Interviewer: What surface of the target does this binder cover?

Designer: A patch where a helix lies beside a beta strand, on an archaeal transcriptional regulator of the Lrp/AsnC family. The binder is a nanobody that reaches it mainly through its CDR3 loop. All the structures and binding outcomes we discuss are computed, not measured.

Interviewer: Here is the target sequence: MVVGYILIKTEAAKEHSVYERLKHIEEVVEVHALFGEYDFIVKLEAEDFNKLGEIVVDKIRAIDGVKDTETLTGPDTLSF

And here is the starting nanobody: EVQLQASGGGLVQAGGSLRLSCAASGRTSRIAYTAWFRQAPGKEREFVTAINWSDGSTSYTDSVKGRFTISRDNAKNTVYLEMNSLKPEDTAVYYCATSHVQTNFPLVEESDYNYWGQGTQVTVSS

Modelled complex:
């Protein structure tokens, strides 16, 4: 199980329709509206990083009104 | 998959009280919110109240504020609706529903909820 955070830019006036699609994606566990360059941040849970990438391409970027995405991931555990 | 069982409905006189239960089973770790909706005869199903499983925050439609209380049993995957000072206009079939997504949007629409229980009838006589 891996976690990814996806920043999403939407086309103007498409914010609500994109939100409606995002909240019904099985792997999506959080959807938050943002102010600034990006319109949403989404938390995904997936089996592995390959599956995470498939969800971004096939389910998120495929939504009508999604202009661009930025995927942020990290290791399961950090030690300093 | 989440399965929901709503119970606790019945017939009560105006001014009375009822407690509804919504028992969840299946993938309950995915539940972010539980809500109650109601549908009166000849009307559309309307939002009543919701509770956030993460932080326990609650919301209520204006017509039930101060009379209804939503709560969650931490040890059981069960959400309760305590209904006090019941009025004939509270007569409806009450449905519980869950969403799997934490969000900063209001969750007051039927389309916001992924899984639905069967309804339980509440009848308030005058």
């Amino acid at each position: 199980m891996v976690v990814g955070y996806i920043l999403i830019k939407t086309e103007a006036a498409k914010e609500h329709s994109v939100y409606e699609r995002l909240k019904h994606i099985e792997e999506v566990v959080e959807v938050h509206a943002l102010f600034g360059e990006y319109d949403f941040i989404v938390k995904l849970e997936a089996e592995d990083f390959n599956k995470l990438g498939e969800i971004v391409v096939d389910k998120i970027r495929a939504i009508d009104g999604v202009k661009d995405t930025e995927t942020l991931t990290g290791p399961d555990t950090l030690s300093f | 998959e989440v399965q929901l069982q709503a119970s606790g409905g019945g017939l009560v006189q105006a001014g009375g009280s009822l407690r509804l239960s919504c028992a969840a089973s299946g993938r309950t770790s995915r539940i972010a919110y539980t809500a109650w909706f109601r549908q009166a005869p000849g009307k559309e199903r309307e939002f009543v109240t919701a509770i956030n499983w993460s932080d326990g925050s609650t919301s209520y439609t204006d017509s039930v504020k101060g009379r209804f209380t939503i709560s969650r049993d931490n040890a059981k995957n069960t959400v309760y609706l305590e209904m006090n000072s019941l009025k004939p206009e509270d007569t409806a079939v009450y449905y519980c529903a869950t969403s799997h997504v934490q969000t900063n949007f209001p969750l007051v629409e039927e389309s916001d909820y992924n899984y639905w229980g069967q309804g339980t009838q509440v009848t308030v006589s005058s």

How do they fit together?

Designer: We number sequentially along each chain, without an antibody numbering scheme. The target's helix presents Tyr19, Glu20, Lys23 and His24, and its strand runs from Val29 to Ala33. The binder's Gln102 pairs with that strand, backbone to backbone, while Arg30 in CDR1 reaches the loop before it. Each variant is compared with the template, meaning the best design so far.

Interviewer: What happens with Thr103→Pro in the binder's CDR3?

Designer: Predicted binding is greatly reduced. Threonine hydrogen-bonds to the backbone of the target's Val31, whereas the proline variant has no reliable modelled pose. Proline lacks the hydroxyl and restricts the backbone, and either could upset the strand pairing next door.

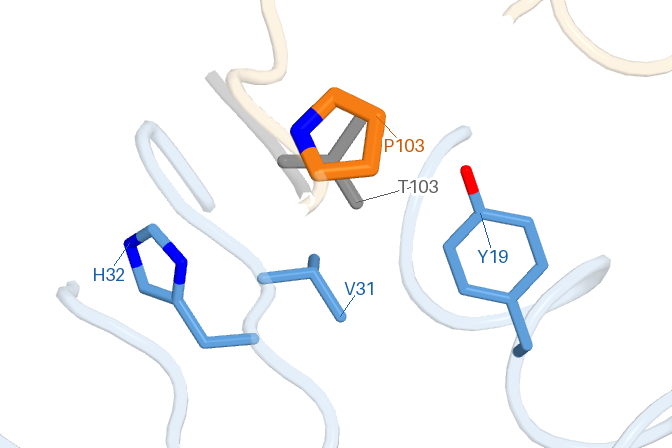
Thr103→Pro near the target's Tyr19, Val31 and His32, with the old side chain gray, the new one orange and target residues blue. In every panel, a dashed line is a polar contact in that particular model; the text follows the consensus of the predictions, so the two can differ.

Interviewer: And Thr103→Ile?

Designer: That swap reduces predicted binding, and again the binder cannot be placed with confidence. Isoleucine is branched like threonine but has no hydroxyl to offer the target's Val31, which suggests that shape alone is not enough.

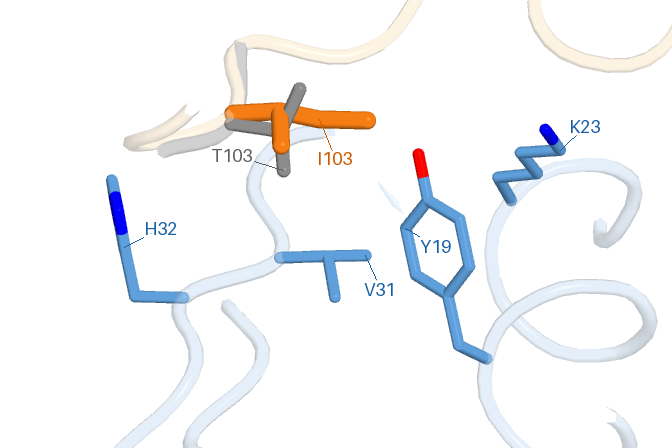
Thr103→Ile beside the target's Tyr19, Lys23, Val31 and His32.

Interviewer: What about Thr103→Asn together with Asn104→Phe?

Designer: Predicted binding is sharply reduced, with no dependable pose. In the template, Asn104 rests against the target's His32 and Ala33 and hydrogen-bonds to the Ala33 backbone. Phenylalanine cannot make that bond, and asparagine at 103 may not reproduce threonine's geometry. Either swap could be responsible.

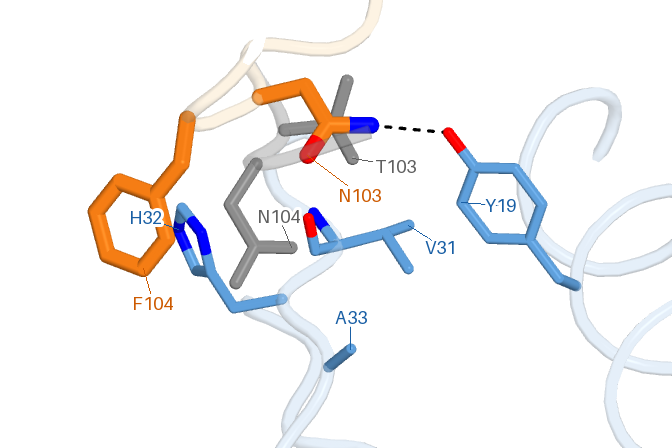
Thr103→Asn and Asn104→Phe with the target's Tyr19, Val31, His32 and Ala33.

Interviewer: One step along the loop, how does Phe105→Trp fare?

Designer: It leaves predicted binding essentially unchanged. Phenylalanine lies against the target's Tyr19, Ala33 and Phe40, a hydrophobic patch between helix and sheet. Tryptophan keeps Tyr19 and Ala33 but trades Phe40 for His16, while the binder's His100 loses its bond to the target's Ile25 backbone. The larger ring brings no net gain.

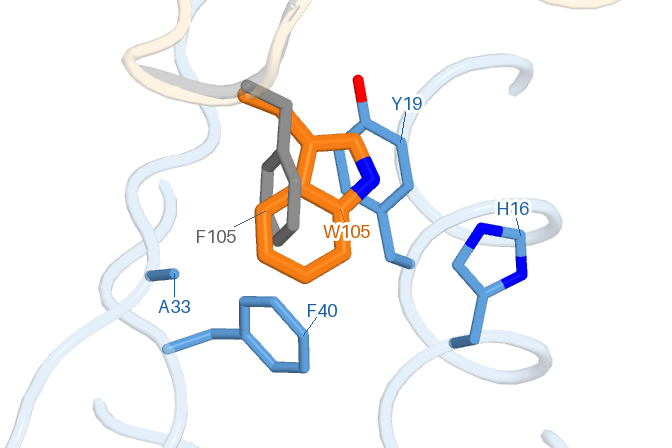
Phe105→Trp among the target's His16, Tyr19, Ala33 and Phe40.

Interviewer: And Phe105→Lys?

Designer: Predicted binding is again about unchanged. Lysine gives up the target's Phe40 but still meets Tyr19 and Ala33, presumably through the hydrocarbon part of its side chain. An aromatic ring seems dispensable here.

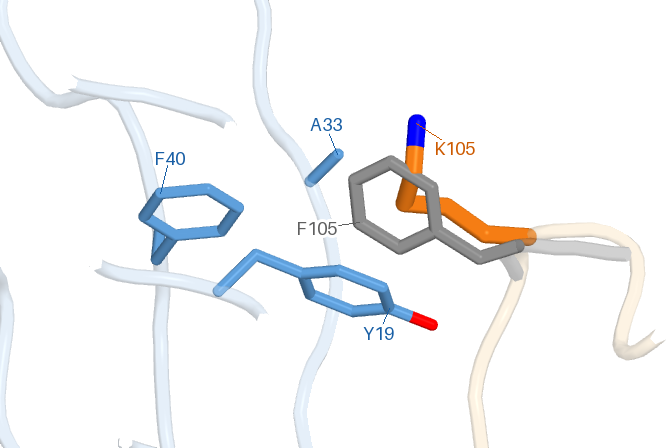
Phe105→Lys with the target's Tyr19, Ala33 and Phe40.

Interviewer: What does Phe105→Leu do?

Designer: Predicted binding is improved, and this variant becomes the template. Leucine also keeps the target's Tyr19 and Ala33 without reaching Phe40, and the backbone of the binder's Ser111 loses a hydrogen bond to the target's Lys23. The contacts alone don't explain the gain, but a compact, uncharged side chain may fit more comfortably than a ring or a lysine.

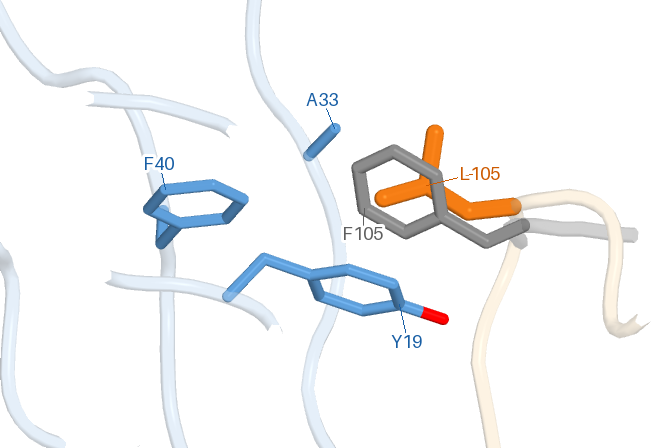
Phe105→Leu next to the target's Tyr19, Ala33 and Phe40.

Interviewer: How about Val101→Ile with Asn104→Gly?

Designer: The pair greatly reduces predicted binding, and no trustworthy pose emerges. Val101 normally nestles among the target's Lys23, Val28, Glu30 and Val31, while Asn104 bonds to His32 and the Ala33 backbone. Isoleucine adds a little bulk, and glycine removes a side chain and loosens the loop. I suspect the glycine, but this variant cannot separate them.

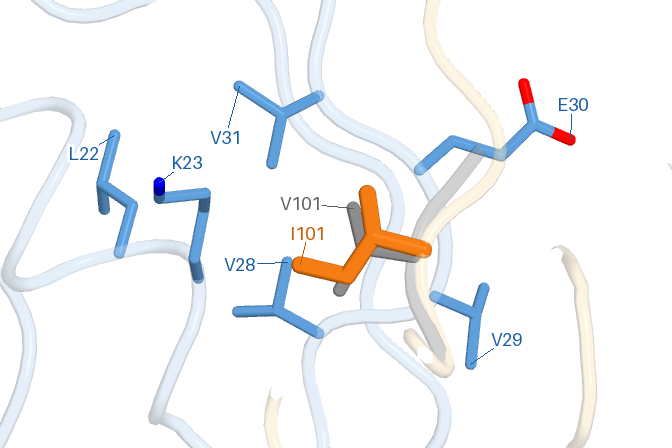
Val101→Ile with the target's Leu22, Lys23, Val28, Val29, Glu30 and Val31.

Interviewer: What comes of His100→Arg?

Designer: Predicted binding stays more or less unchanged, so histidine remains. It touches the target's His24 and hydrogen-bonds to the backbone of Lys23 and Ile25, whereas arginine bonds to the backbone of His24 and Ile25. The end of a helix exposes carbonyl oxygens, and either side chain can probably serve as their donor.

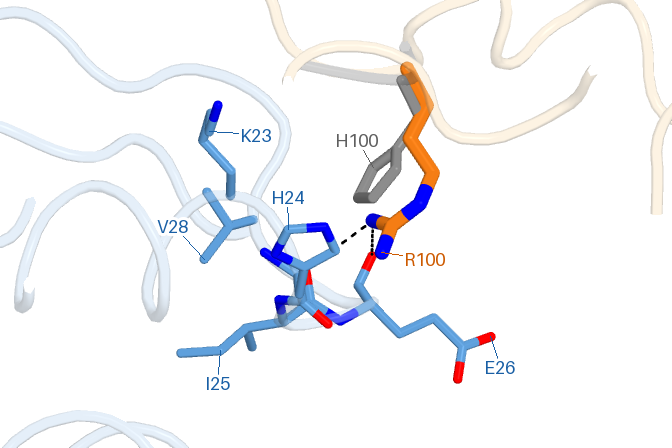
His100→Arg near the target's Lys23, His24, Ile25, Glu26 and Val28.

Interviewer: Toward the end of CDR3, what about Asn114→His?

Designer: This improves predicted binding, so His114 joins Leu105 in the template. Asparagine hydrogen-bonds to the target's His24, while histidine bonds to the Lys23 backbone instead. The binder's His100 releases the backbone of Lys23 and Ile25, and its Gln102 gains contact with the target's Glu30. Histidine may cap the helix better from this position, though the wider rearrangement could also contribute.

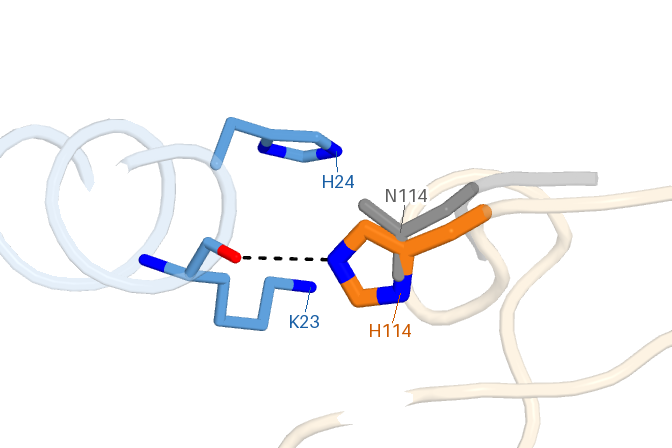
Asn114→His beside the target's Lys23 and His24.

Interviewer: And Ser111→His?

Designer: Here predicted binding is reduced. In the current template, the binder's Ser111 hydrogen-bonds to the target's Glu20 and, through its own backbone, to Lys23. Histidine keeps only the Glu20 bond. Its bulk may stop the loop from lying as close to the helix.

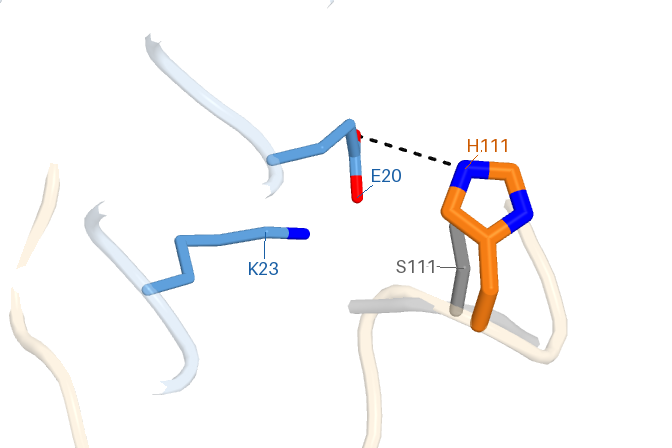
Ser111→His facing the target's Glu20 and Lys23.

Interviewer: What is the result of His114→Gln?

Designer: Reduced predicted binding. Glutamine leans against the target's His24 instead of bonding to the Lys23 backbone. The binder's His100 picks up that backbone bond, but its Arg30 loses a salt bridge with the target's Glu26. Both amides, asparagine and glutamine, trail histidine here, perhaps because the rigid ring aims its donor better.

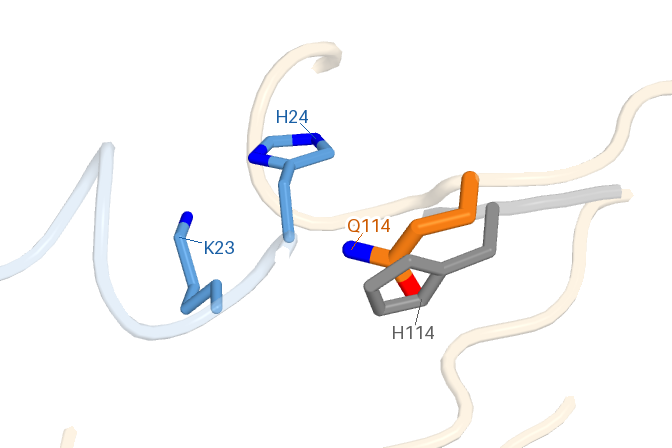
His114→Gln with the target's Lys23 and His24.

Interviewer: How does Asp112→Trp turn out?

Designer: Predicted binding is heavily reduced. The binder's aspartate forms a salt bridge with the target's Lys23, despite sitting near the like-charged Glu20. Tryptophan lies against Tyr19 and Lys23 but cannot pair charges. The binder's Ser111 gains a bond to Lys23, but its Val101 loses touch with that residue and its Glu109 comes close to Glu20. The salt bridge appears to be worth more than the added hydrophobic contact.

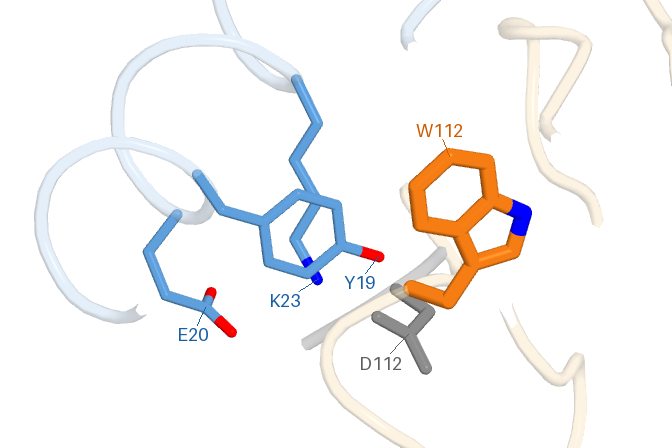
Asp112→Trp near the target's Tyr19, Glu20 and Lys23.

Interviewer: What about Val101→Ile combined with Leu107→Ile?

Designer: Together they improve predicted binding, and both enter the template. Ile101 meets the target's Lys23, Glu30 and Val31, just as valine does. Leu107 only grazes the target's Tyr19, and Ile107 makes no lasting contact. The binder's Ser111 gains a hydrogen bond to Lys23, while its Arg30 loses one to the Glu26 backbone.

Snugger packing or a better-shaped loop might be at work, but neither swap can take the credit alone. Since isoleucine is tolerated at 101 here, Gly104 looks the likelier cause of the earlier pair's loss.

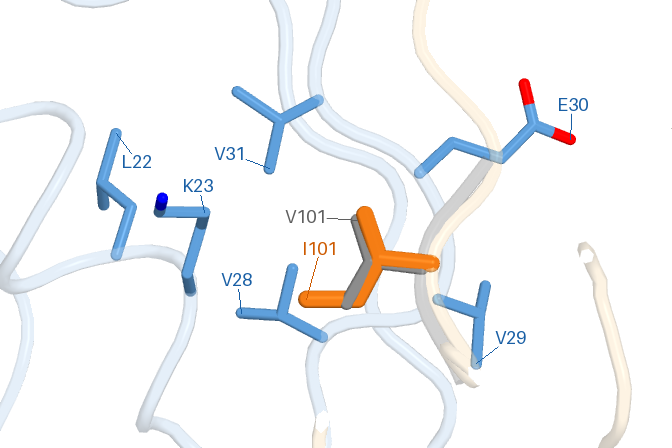
Val101→Ile amid the target's Leu22, Lys23, Val28, Val29, Glu30 and Val31.

Interviewer: What happens with Leu105→Phe on this template?

Designer: Predicted binding is greatly reduced. Phenylalanine regains the target's Phe40 while keeping Tyr19 and Ala33. The binder's Arg30 now touches the target's Val29, and its Ser111 loses the bond to Glu20. These contacts don't readily account for so large a drop, but the direction agrees with the earlier preference for leucine.

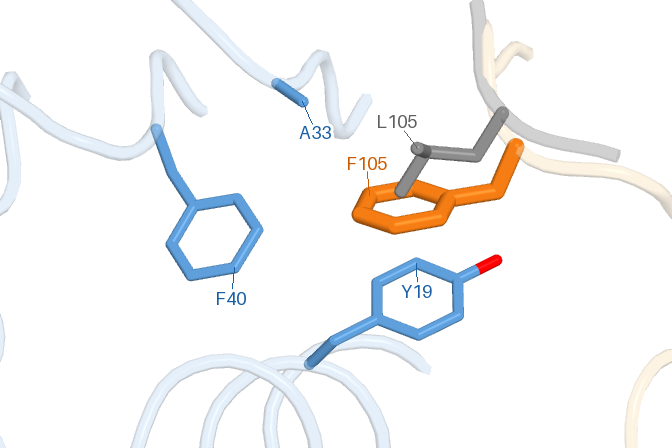
Leu105→Phe with the target's Tyr19, Ala33 and Phe40.

Interviewer: And Asp112→Tyr?

Designer: The reduction in predicted binding is large. Tyrosine merely brushes the target's Tyr19 and Lys23, and the salt bridge is gone. The binder's Arg30 recovers its bond to the target's Glu26 backbone, but its Glu109 again approaches Glu20. As with tryptophan, lost charge pairing is a likely cause, though bulk could also matter.

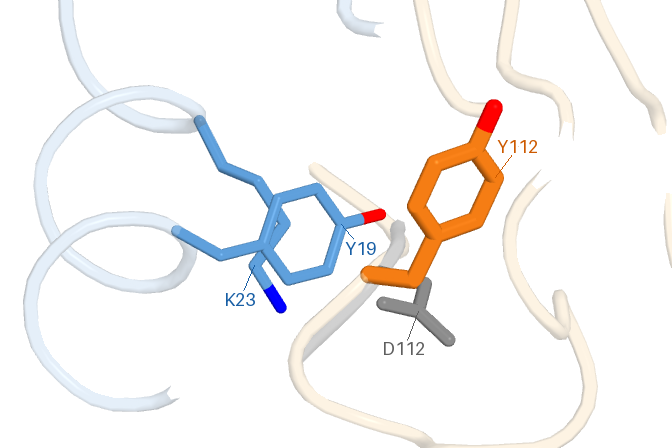
Asp112→Tyr beside the target's Tyr19 and Lys23.

Interviewer: What does Asn104→Asp do?

Designer: It strongly reduces predicted binding. Aspartate still touches and hydrogen-bonds to the target's His32, but the bond from the binder's backbone to His32 disappears, as does the bond to the Ala33 backbone. The binder's Gln102 also leaves the target's Glu30, although Arg30 regains the Glu26 backbone. Aspartate has nearly asparagine's shape but is charged and cannot donate a hydrogen bond to a carbonyl, so the amide is probably what this site needs.

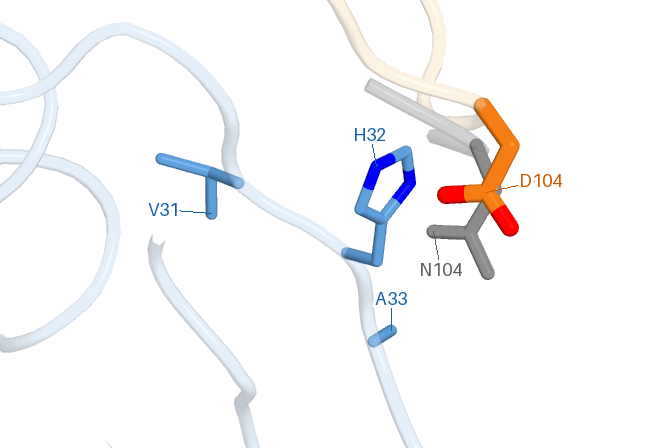
Asn104→Asp with the target's Val31, His32 and Ala33.

Interviewer: Which design is best overall?

Designer: The one carrying Val101→Ile, Phe105→Leu, Leu107→Ile and Asn114→His. Its predicted binding is greatly improved over the start, and its interface is modelled with confidence.

Its sequence is: EVQLQASGGGLVQAGGSLRLSCAASGRTSRIAYTAWFRQAPGKEREFVTAINWSDGSTSYTDSVKGRFTISRDNAKNTVYLEMNSLKPEDTAVYYCATSHIQTNLPIVEESDYHYWGQGTQVTVSS

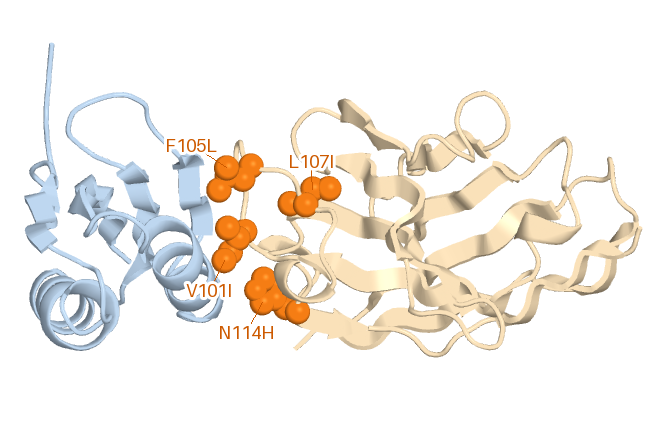
The whole final complex, with the target pale blue, the binder pale orange and side chains that differ from the start as orange spheres.

Interviewer: So what does this target want from a binder?

Designer: Along the strand, the predictions favor backbone pairing from the binder's Gln102, with Thr103 and Asn104 bonding to the backbone of the target's Val31 and Ala33. On either side they favor aliphatic side chains: leucine at 105 against the target's Tyr19 and Ala33, and isoleucine at 101, whose gain is seen only together with Ile107.

On the helix, they favor surrounding the target's Lys23 with a small polar serine at 111, a negative aspartate at 112 and a histidine at 114 that reaches its backbone. Position 100 accepts either histidine or arginine.

They argue against replacing Thr103 or Asn104, even with similar shapes, and against histidine at 111, aromatic rings at 112, glutamine at 114 or a return to phenylalanine at 105.